The target is a sigma factor-like helix-turn-helix DNA-binding protein from Actinomycetes.

Target sequence: MEAHHDSNPLDRVHINDVLERLSTPHREVLTLRAWGLNEEEMAETLHLPVGTVRSRLHRARRCFQEAWYPSAA

Starting nanobody, numbered sequentially along the chain like the target: QVQLVESGGGLVQAGGSLRLSCAASGIISSSYSMGWYRQAPGKERELVAGINLGTGLTYYADSVKGRFTISRDNAKNTVYLQMNSLKPEDTAVYYCAAVNVYRLGYGYWGQGTQVTVSS

Modelled complex:
Amino acid sequence: MEAHHDSNPLDRVHINDVLERLSTPHREVLTLRAWGLNEEEMAETLHLPVGTVRSRLHRARRCFQEAWYPSAA
Amino acid sequence: QVQLVESGGGLVQAGGSLRLSCAASGIISSSYSMGWYRQAPGKERELVAGINLGTGLTYYADSVKGRFTISRDNAKNTVYLQMNSLKPEDTAVYYCAAVNVYRLGYGYWGQGTQVTVSS
């Protein structure tokens, strides 16, 4: 059981490390998602097929998850 | 912690303009994006415009495209919403938010500023 999620004093340093691991396309889809856009709205905004947005969003979430919560030591 | 303070709301006639400001206290990292949301009585809060401070990516809802412009002051953690050609349907409480790009549900919200557009 990890200690605490997002109020940890180390969150600021860890976030910078996570950002360096995410590509610009991954950061863009996460930004639009955070604003509340659905996948069709994301696709229109980015000029991409909806399927591409879905797969990119899925990968971006997994990359963030793996970088934020690495495997237990 | 970060506090957001909105200003610039008020009463205006249809066709008029207002400029909203959102001043952020404290440091907002590049993991947050700024957005303006609005909520009319009896309706759910909706995104109006957003700007990612790290990438510069902007977004506008279809209902405001061509009429509203989001911008930022590079030095002051302040974002603005210039609202032109206002319509009665733009009447709402407008909220500034800083939302975490990577962790949904984490963010800071202002207290809101009323915008009322009379016909």
């Amino acid at each position: 059981m990890e200690a605490h999620h997002d109020s940890n004093p180390l969150d600021r340093v860890h976030i910078n490390d996570v950002l360096e691991r995410l590509s610009t396309p991954h950061r863009e889809v996460l930004t639009l998602r955070a604003w509340g856009l659905n996948e069709e709205e994301m696709a229109e905004t980015l000029h991409l097929p909806v399927g591409t947005v879905r797969s990119r969003l899925h990968r971006a979430r997994r990359c963030f998850q793996e970088a934020w919560y690495p495997s237990a030591a | 912690q970060v506090q957001l303070v909105e200003s610039g709301g008020g009463l205006v006639q249809a066709g008029g303009s207002l400029r909203l400001s959102c001043a952020a206290s404290g440091i907002i990292s590049s993991s947050y994006s700024m957005g303006w949301y609005r909520q009319a009585p009896g309706k759910e809060r909706e995104l109006v415009a957003g700007i990612n401070l790290g990438t510069g990516l902007t977004y506008y809802a279809d209902s405001v495209k061509g009429r509203f412009t989001i911008s930022r002051d590079n030095a002051k953690n302040t974002v603005y919403l210039q609202m032109n050609s206002l319509k009665p349907e733009d009447t709402a409480v407008y909220y500034c938010a800083a939302v975490n790009v990577y962790r949904l549900g984490y963010g800071y919200w202002g207290q809101g500023t009323q915008v009322t557009v009379s016909s």

Every structure and every change in binding described here is a computed prediction, unconfirmed by measurement.

## Candidate 1: Y59E

Q: Y59E puts glutamate in place of the binder's Tyr59, in CDR2. The starting design, our first parent, has no reliable pose, so the tyrosine's partners are unknown. Is predicted binding better, worse or the same?

A: Worse. The candidate also lacks a reliable pose, so contacts cannot explain why trading an aromatic ring for a negative charge hurts. The parent stays.

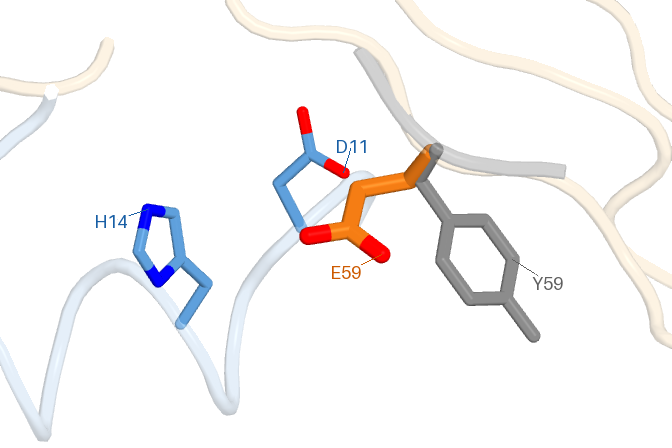
Y59E with target Asp11 and His14, the parent laid onto the candidate's pose; in close-ups the old side chain is gray, the new one orange and target residues blue. The close-ups each come from a single predicted structure, whose polar contacts are dashed; the description keeps to bonds found in a majority of the models.

## Candidate 2: G50R

Q: G50R gives the binder's Gly50, in CDR2 and without known contacts, a long, positively charged side chain. Would the predictions prefer this candidate over the parent?

A: No, the parent is predicted to bind better and is kept. Arginine may not fit where glycine sat, though no trustworthy pose emerges to show it.

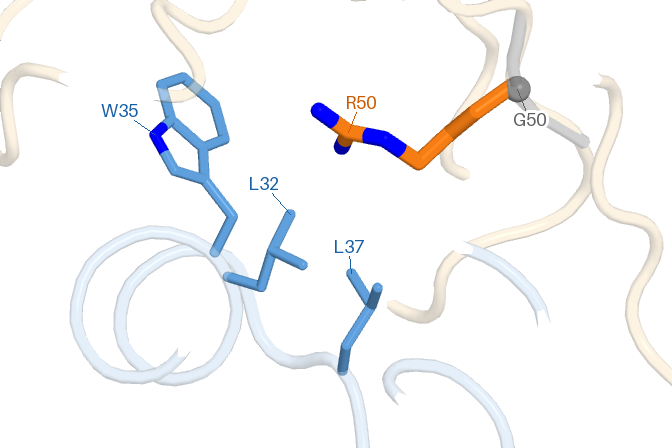
G50R with target Leu32, Trp35 and Leu37, the parent laid onto the candidate's pose.

## Candidate 3: Y59S

Q: Y59S replaces the binder's Tyr59, its partners still unknown, with a small, polar serine. Is the binder expected to hold the target more or less avidly?

A: Less avidly, it seems, so Tyr59 stays. The pose remains uncertain. Since both charged and neutral replacements do worse, the loss of the ring may be what matters.

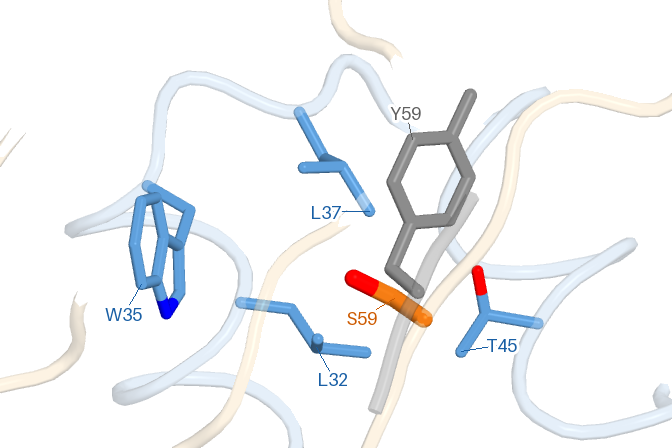
Y59S with target Leu32, Trp35, Leu37 and Thr45.

## Candidate 4: S30G

Q: S30G removes the side chain of the binder's Ser30, in CDR1, which has no assignable contacts. Is this candidate worth synthesizing for tighter binding?

A: Probably not; predicted binding looks about the same, and the parent stays. Gly30 only grazes target Leu19, which suggests that this position contributes little.

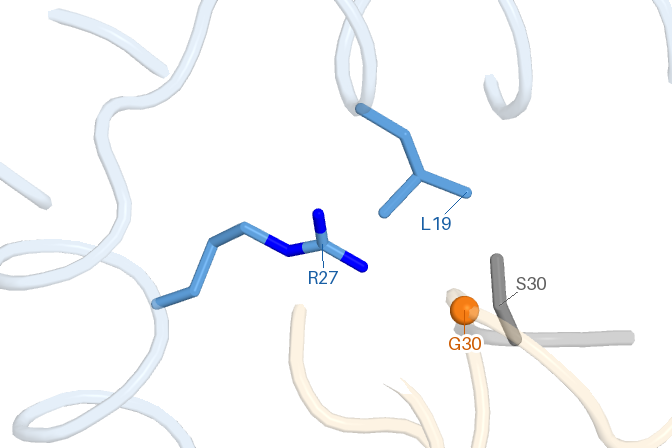
S30G with target Leu19 and Arg27.

## Candidate 5: Y102V

Q: Y102V swaps the binder's Tyr102, in CDR3 and likewise without established contacts, for a compact valine. Does the candidate lose predicted affinity?

A: No, it is predicted to gain affinity, and it becomes the parent. The binder now has a credible pose, with Val102 packed against target Leu19 and Phe64. A short, branched hydrocarbon probably fits this nonpolar patch better than a long ring tipped with a hydroxyl.

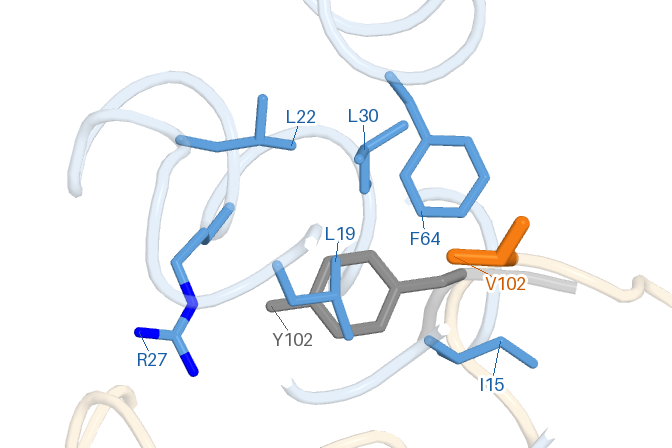
Y102V with target Ile15, Leu19, Leu22, Arg27, Leu30 and Phe64.

## Candidate 6: L57R

Q: L57R introduces arginine at the binder's Leu57, in CDR2, which rests against target Glu28, Thr31, Leu32 and Trp35. Which is predicted to bind more tightly, candidate or parent?

A: The parent, by a wide margin, so Leu57 stays. The candidate has no dependable pose. Although target Glu28 offers an opposite charge, the leucine's other partners present largely nonpolar surface, where burying arginine is probably costly.

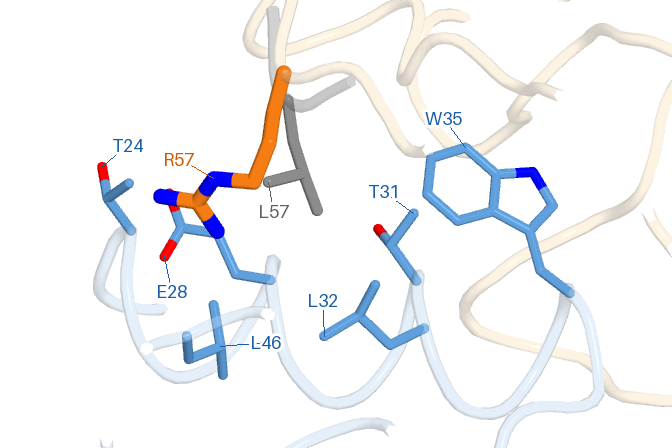
L57R with target Thr24, Glu28, Thr31, Leu32, Trp35 and Leu46, the candidate laid onto the parent's pose.

## Candidate 7: V101L and Y106S

Q: V101L and Y106S both alter CDR3. The binder's Val101 packs against target Leu19, Leu30 and Thr31, and its Tyr106 against target His4. Is predicted binding better, worse or the same?

A: Worse, and both are dropped. The pose becomes uncertain. Leucine may crowd the valine's site, or serine may give up useful ring packing; the two effects cannot be separated here.

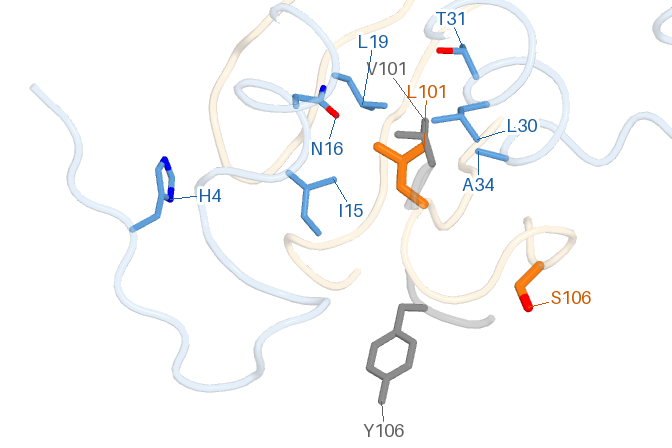
V101L and Y106S with target His4, Ile15, Asn16, Leu19, Leu30, Thr31 and Ala34.

## Candidate 8: V101Q

Q: V101Q alone places a polar glutamine at the binder's Val101, which touches target Leu19, Leu30 and Thr31. Would the predictions prefer this candidate?

A: No, the parent is expected to bind better and is retained. Gln101 forms a hydrogen bond to target Thr31 but loses the valine's packing, apparently a poor trade. Both longer side chains tried here appear in weaker candidates, consistent with a site suited to something small and nonpolar.

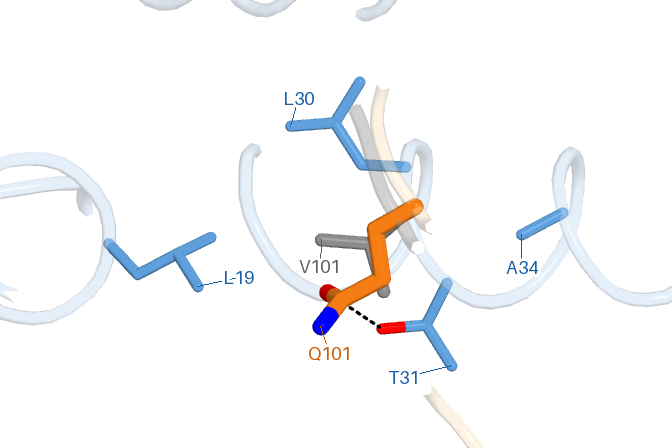
V101Q with target Leu19, Leu30, Thr31 and Ala34.

## Candidate 9: R103G

Q: R103G strips the side chain from the binder's Arg103, in CDR3, which forms a salt bridge with target Asp11 and leans on target Ile15. Is predicted binding more or less avid?

A: Much less avid, it seems, so the parent stays. No convincing pose remains. Glycine can supply neither charge nor side-chain packing, and it may loosen the loop; this candidate cannot tell us which matters most.

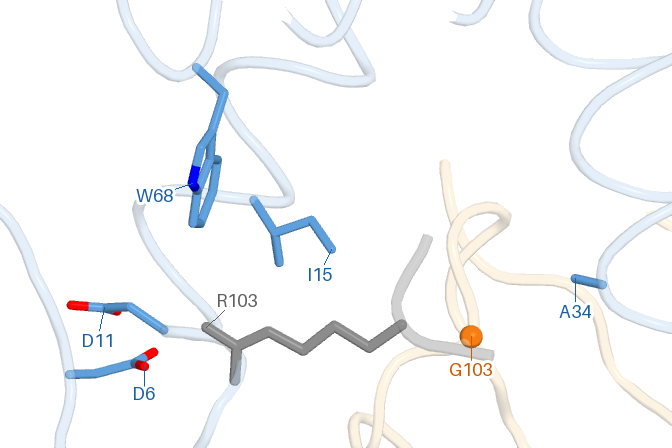
R103G with target Asp6, Asp11, Ile15, Ala34 and Trp68.

## Candidate 10: S33L

Q: S33L enlarges the binder's Ser33, in CDR1, which sits against target Trp35. Is this candidate worth making for tighter binding?

A: No, it is predicted to bind worse and is set aside. Leu33 touches target Thr31 as well as Trp35, and binder Val101 reaches target Phe64. However, binder Asn52 stops packing on target Thr31, binder Leu57 leaves target Leu32, and binder Tyr32 loses its hydrogen bond to target Asp6. The added bulk probably displaces its CDR2 neighbors.

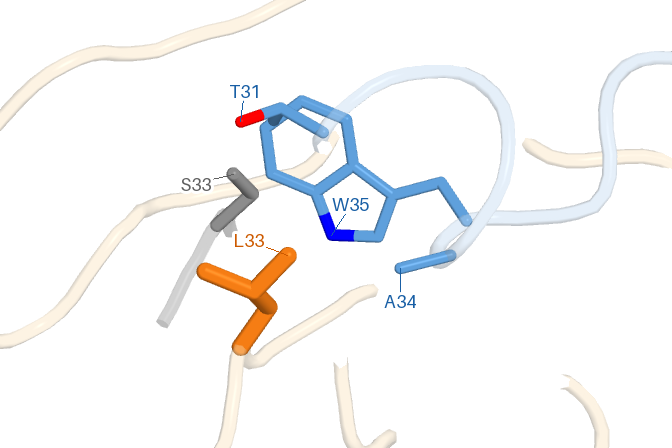
S33L with target Thr31, Ala34 and Trp35.

## Candidate 11: Y59P and V99N

Q: Y59P and V99N come together. The binder's Tyr59 now lies against target Trp35, Leu37 and Thr45, and its Val99, in CDR3, against target Ala34. Does the candidate lose predicted affinity?

A: Yes, the predicted loss is large, and neither substitution is kept. The pose is no longer reliable. Proline removes the ring, as the earlier replacements of Tyr59 did, and may distort the strand, while asparagine brings a polar group to a nonpolar contact. Either or both could be responsible.

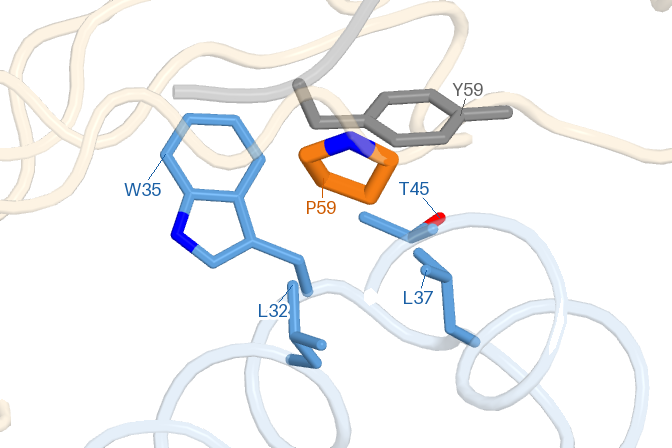
Y59P with target Leu32, Trp35, Leu37 and Thr45.

## Candidate 12: M34Y

Q: M34Y puts tyrosine at the binder's Met34, in CDR1, whose backbone forms a hydrogen bond to target Trp35. Which is modelled as binding more tightly, candidate or parent?

A: The candidate, which becomes the parent. Tyr34 keeps the same backbone bond, and binder Tyr32 loses its hydrogen bond to target Asp6. The contacts do not explain the gain; the ring may help indirectly by supporting the loop.

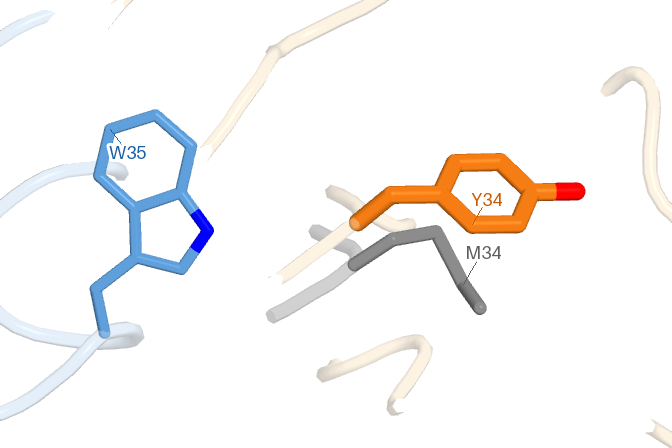
M34Y with target Trp35.

## Candidate 13: L104I

Q: L104I moves the side-chain branch of the binder's Leu104, in CDR3, which packs against target Arg33 and Ala34. Is predicted binding better, worse or the same?

A: About the same, so Leu104 stays. Ile104 touches the same residues, and a hydrogen bond to target Asn16 shifts from binder Ser31 to Ser30. This spot seems to accept either hydrocarbon shape.

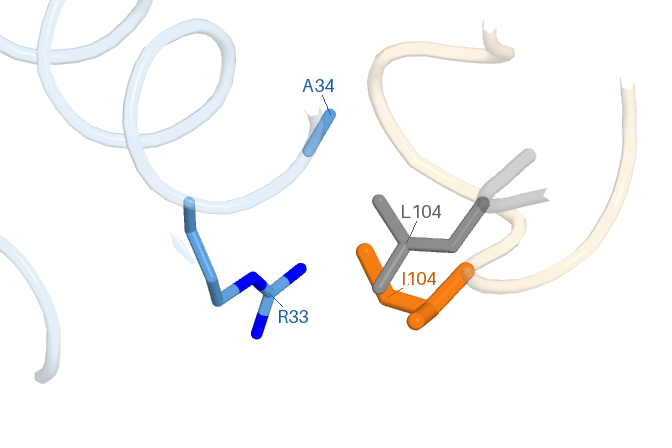
L104I with target Arg33 and Ala34.

## Candidate 14: S30N and N52S

Q: S30N and N52S exchange small polar residues. The binder's Ser30 brushes target Asn16 and Glu20, while its Asn52, in CDR2, packs against and hydrogen-bonds to target Thr31. Would the predictions prefer this candidate?

A: No; neither is predicted to bind clearly better, and the parent remains. Asn30 keeps the same light contacts, and Ser52 only skims target Thr31 and Trp35. Binder Ser29 and Ser31 lose their hydrogen bonds to target Asn16, though Ser31 now packs against it. These bonds may be worth little, since water can replace them, although the substitutions could also offset each other.

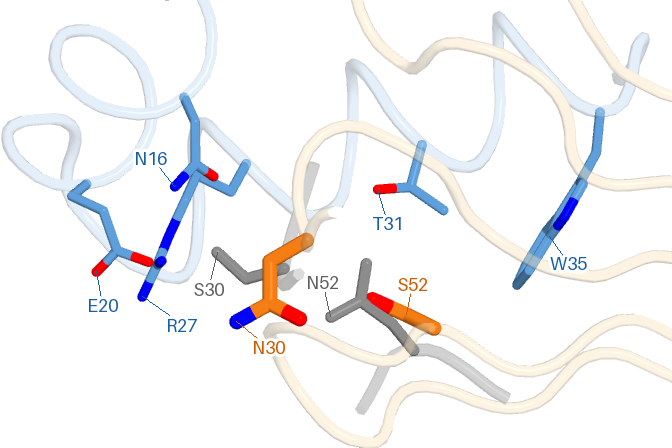
S30N and N52S with target Asn16, Glu20, Arg27, Thr31 and Trp35.

## Candidate 15: T55I and R103F

Q: T55I and R103F make two positions more hydrophobic. The binder's Thr55, in CDR2, touches target Arg27, and in this parent its Arg103 packs on target Ile15 without the earlier salt bridge. Is predicted binding more or less avid?

A: More avid, it seems, and this candidate becomes the parent. Ile55 lies against target Arg27 and Glu28, and Phe103 against target Ile15, Phe64 and Trp68. Binder Asn52 gains contact with target Trp35, while binder Leu57 leaves target Glu28 and binder Ser31 loses a hydrogen bond to target Asn16.

Wider nonpolar packing is the likely reason, though neither substitution can take the credit alone. Together with R103G, this suggests that position 103 needs bulk more than charge.

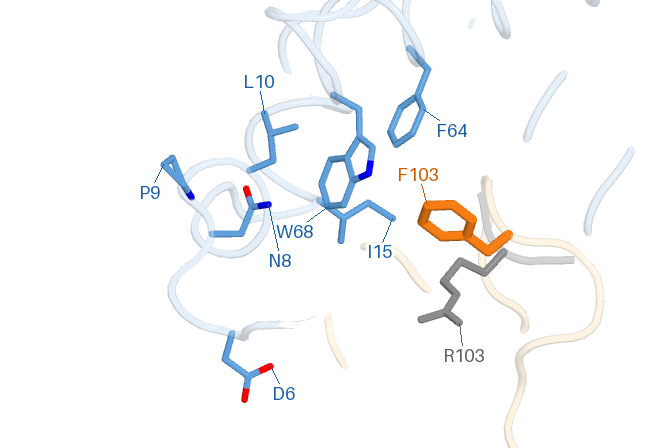
R103F with target Asp6, Asn8, Pro9, Leu10, Ile15, Phe64 and Trp68.

## Candidate 16: L104I

Q: L104I returns in the new parent, where the binder's Leu104 packs only against target Ala34. Is this candidate worth synthesizing for tighter binding?

A: Probably not; predicted binding looks about the same, and the parent stays. Ile104 touches target Arg33 as well as Ala34, but once again the two isomers seem interchangeable.

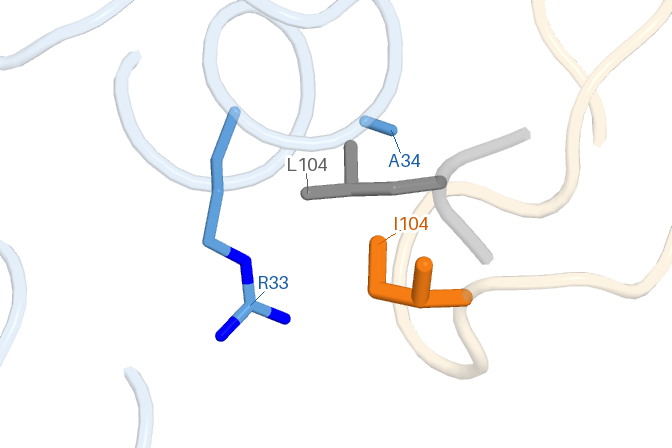
L104I with target Arg33 and Ala34.

## What the predictions favor

The best design is candidate 15, carrying M34Y, T55I, Y102V and R103F. It has a well-defined modelled interface and is predicted to bind far better than the starting nanobody.

Final sequence: QVQLVESGGGLVQAGGSLRLSCAASGIISSSYSYGWYRQAPGKERELVAGINLGIGLTYYADSVKGRFTISRDNAKNTVYLQMNSLKPEDTAVYYCAAVNVVFLGYGYWGQGTQVTVSS

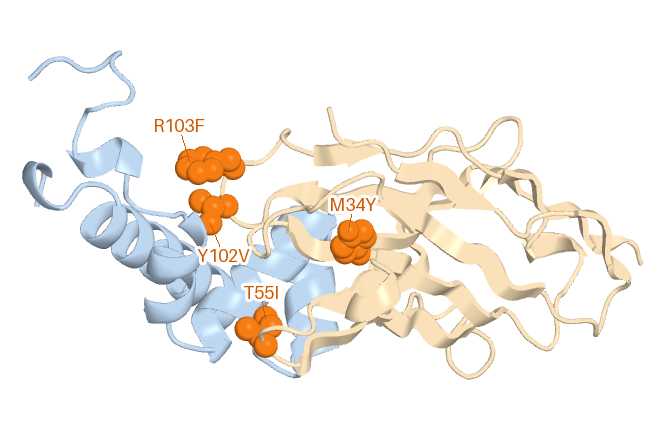
The final complex, with the target pale blue, the binder pale orange and the side chains that differ from the start as orange spheres.

The predictions favor nonpolar side chains sized to fit a largely helical target surface. In the binder's CDR3, that means valine at 101 against target Leu30, valine at 102 against target Leu19 and Phe64, and a bulky residue such as phenylalanine at 103 against target Ile15, Phe64 and Trp68. Beside target Ala34, binder position 104 accepts leucine or isoleucine.

Target Trp35 is the other focus. The binder surrounds it with Ser33, Leu47, Asn52, Leu57, Tyr59 and Val99, and hydrogen-bonds to it through the backbone of Tyr34 and through the framework's Tyr37. Here the predictions favor a small residue at 33, leucine at 57, and tyrosine at 34 and 59. Binder Ile55 extends the packing to target Arg27 and Glu28, though it was never tried alone. The CDR1 serines' hydrogen bonds to target Asn16 appear more negotiable.

The predictions argue against arginine at binder positions 50 and 57, replacing the ring at 59 with a small or charged residue, adding bulk at 33, trading the packing at 101 for a hydrogen bond, and leaving 103 without a side chain.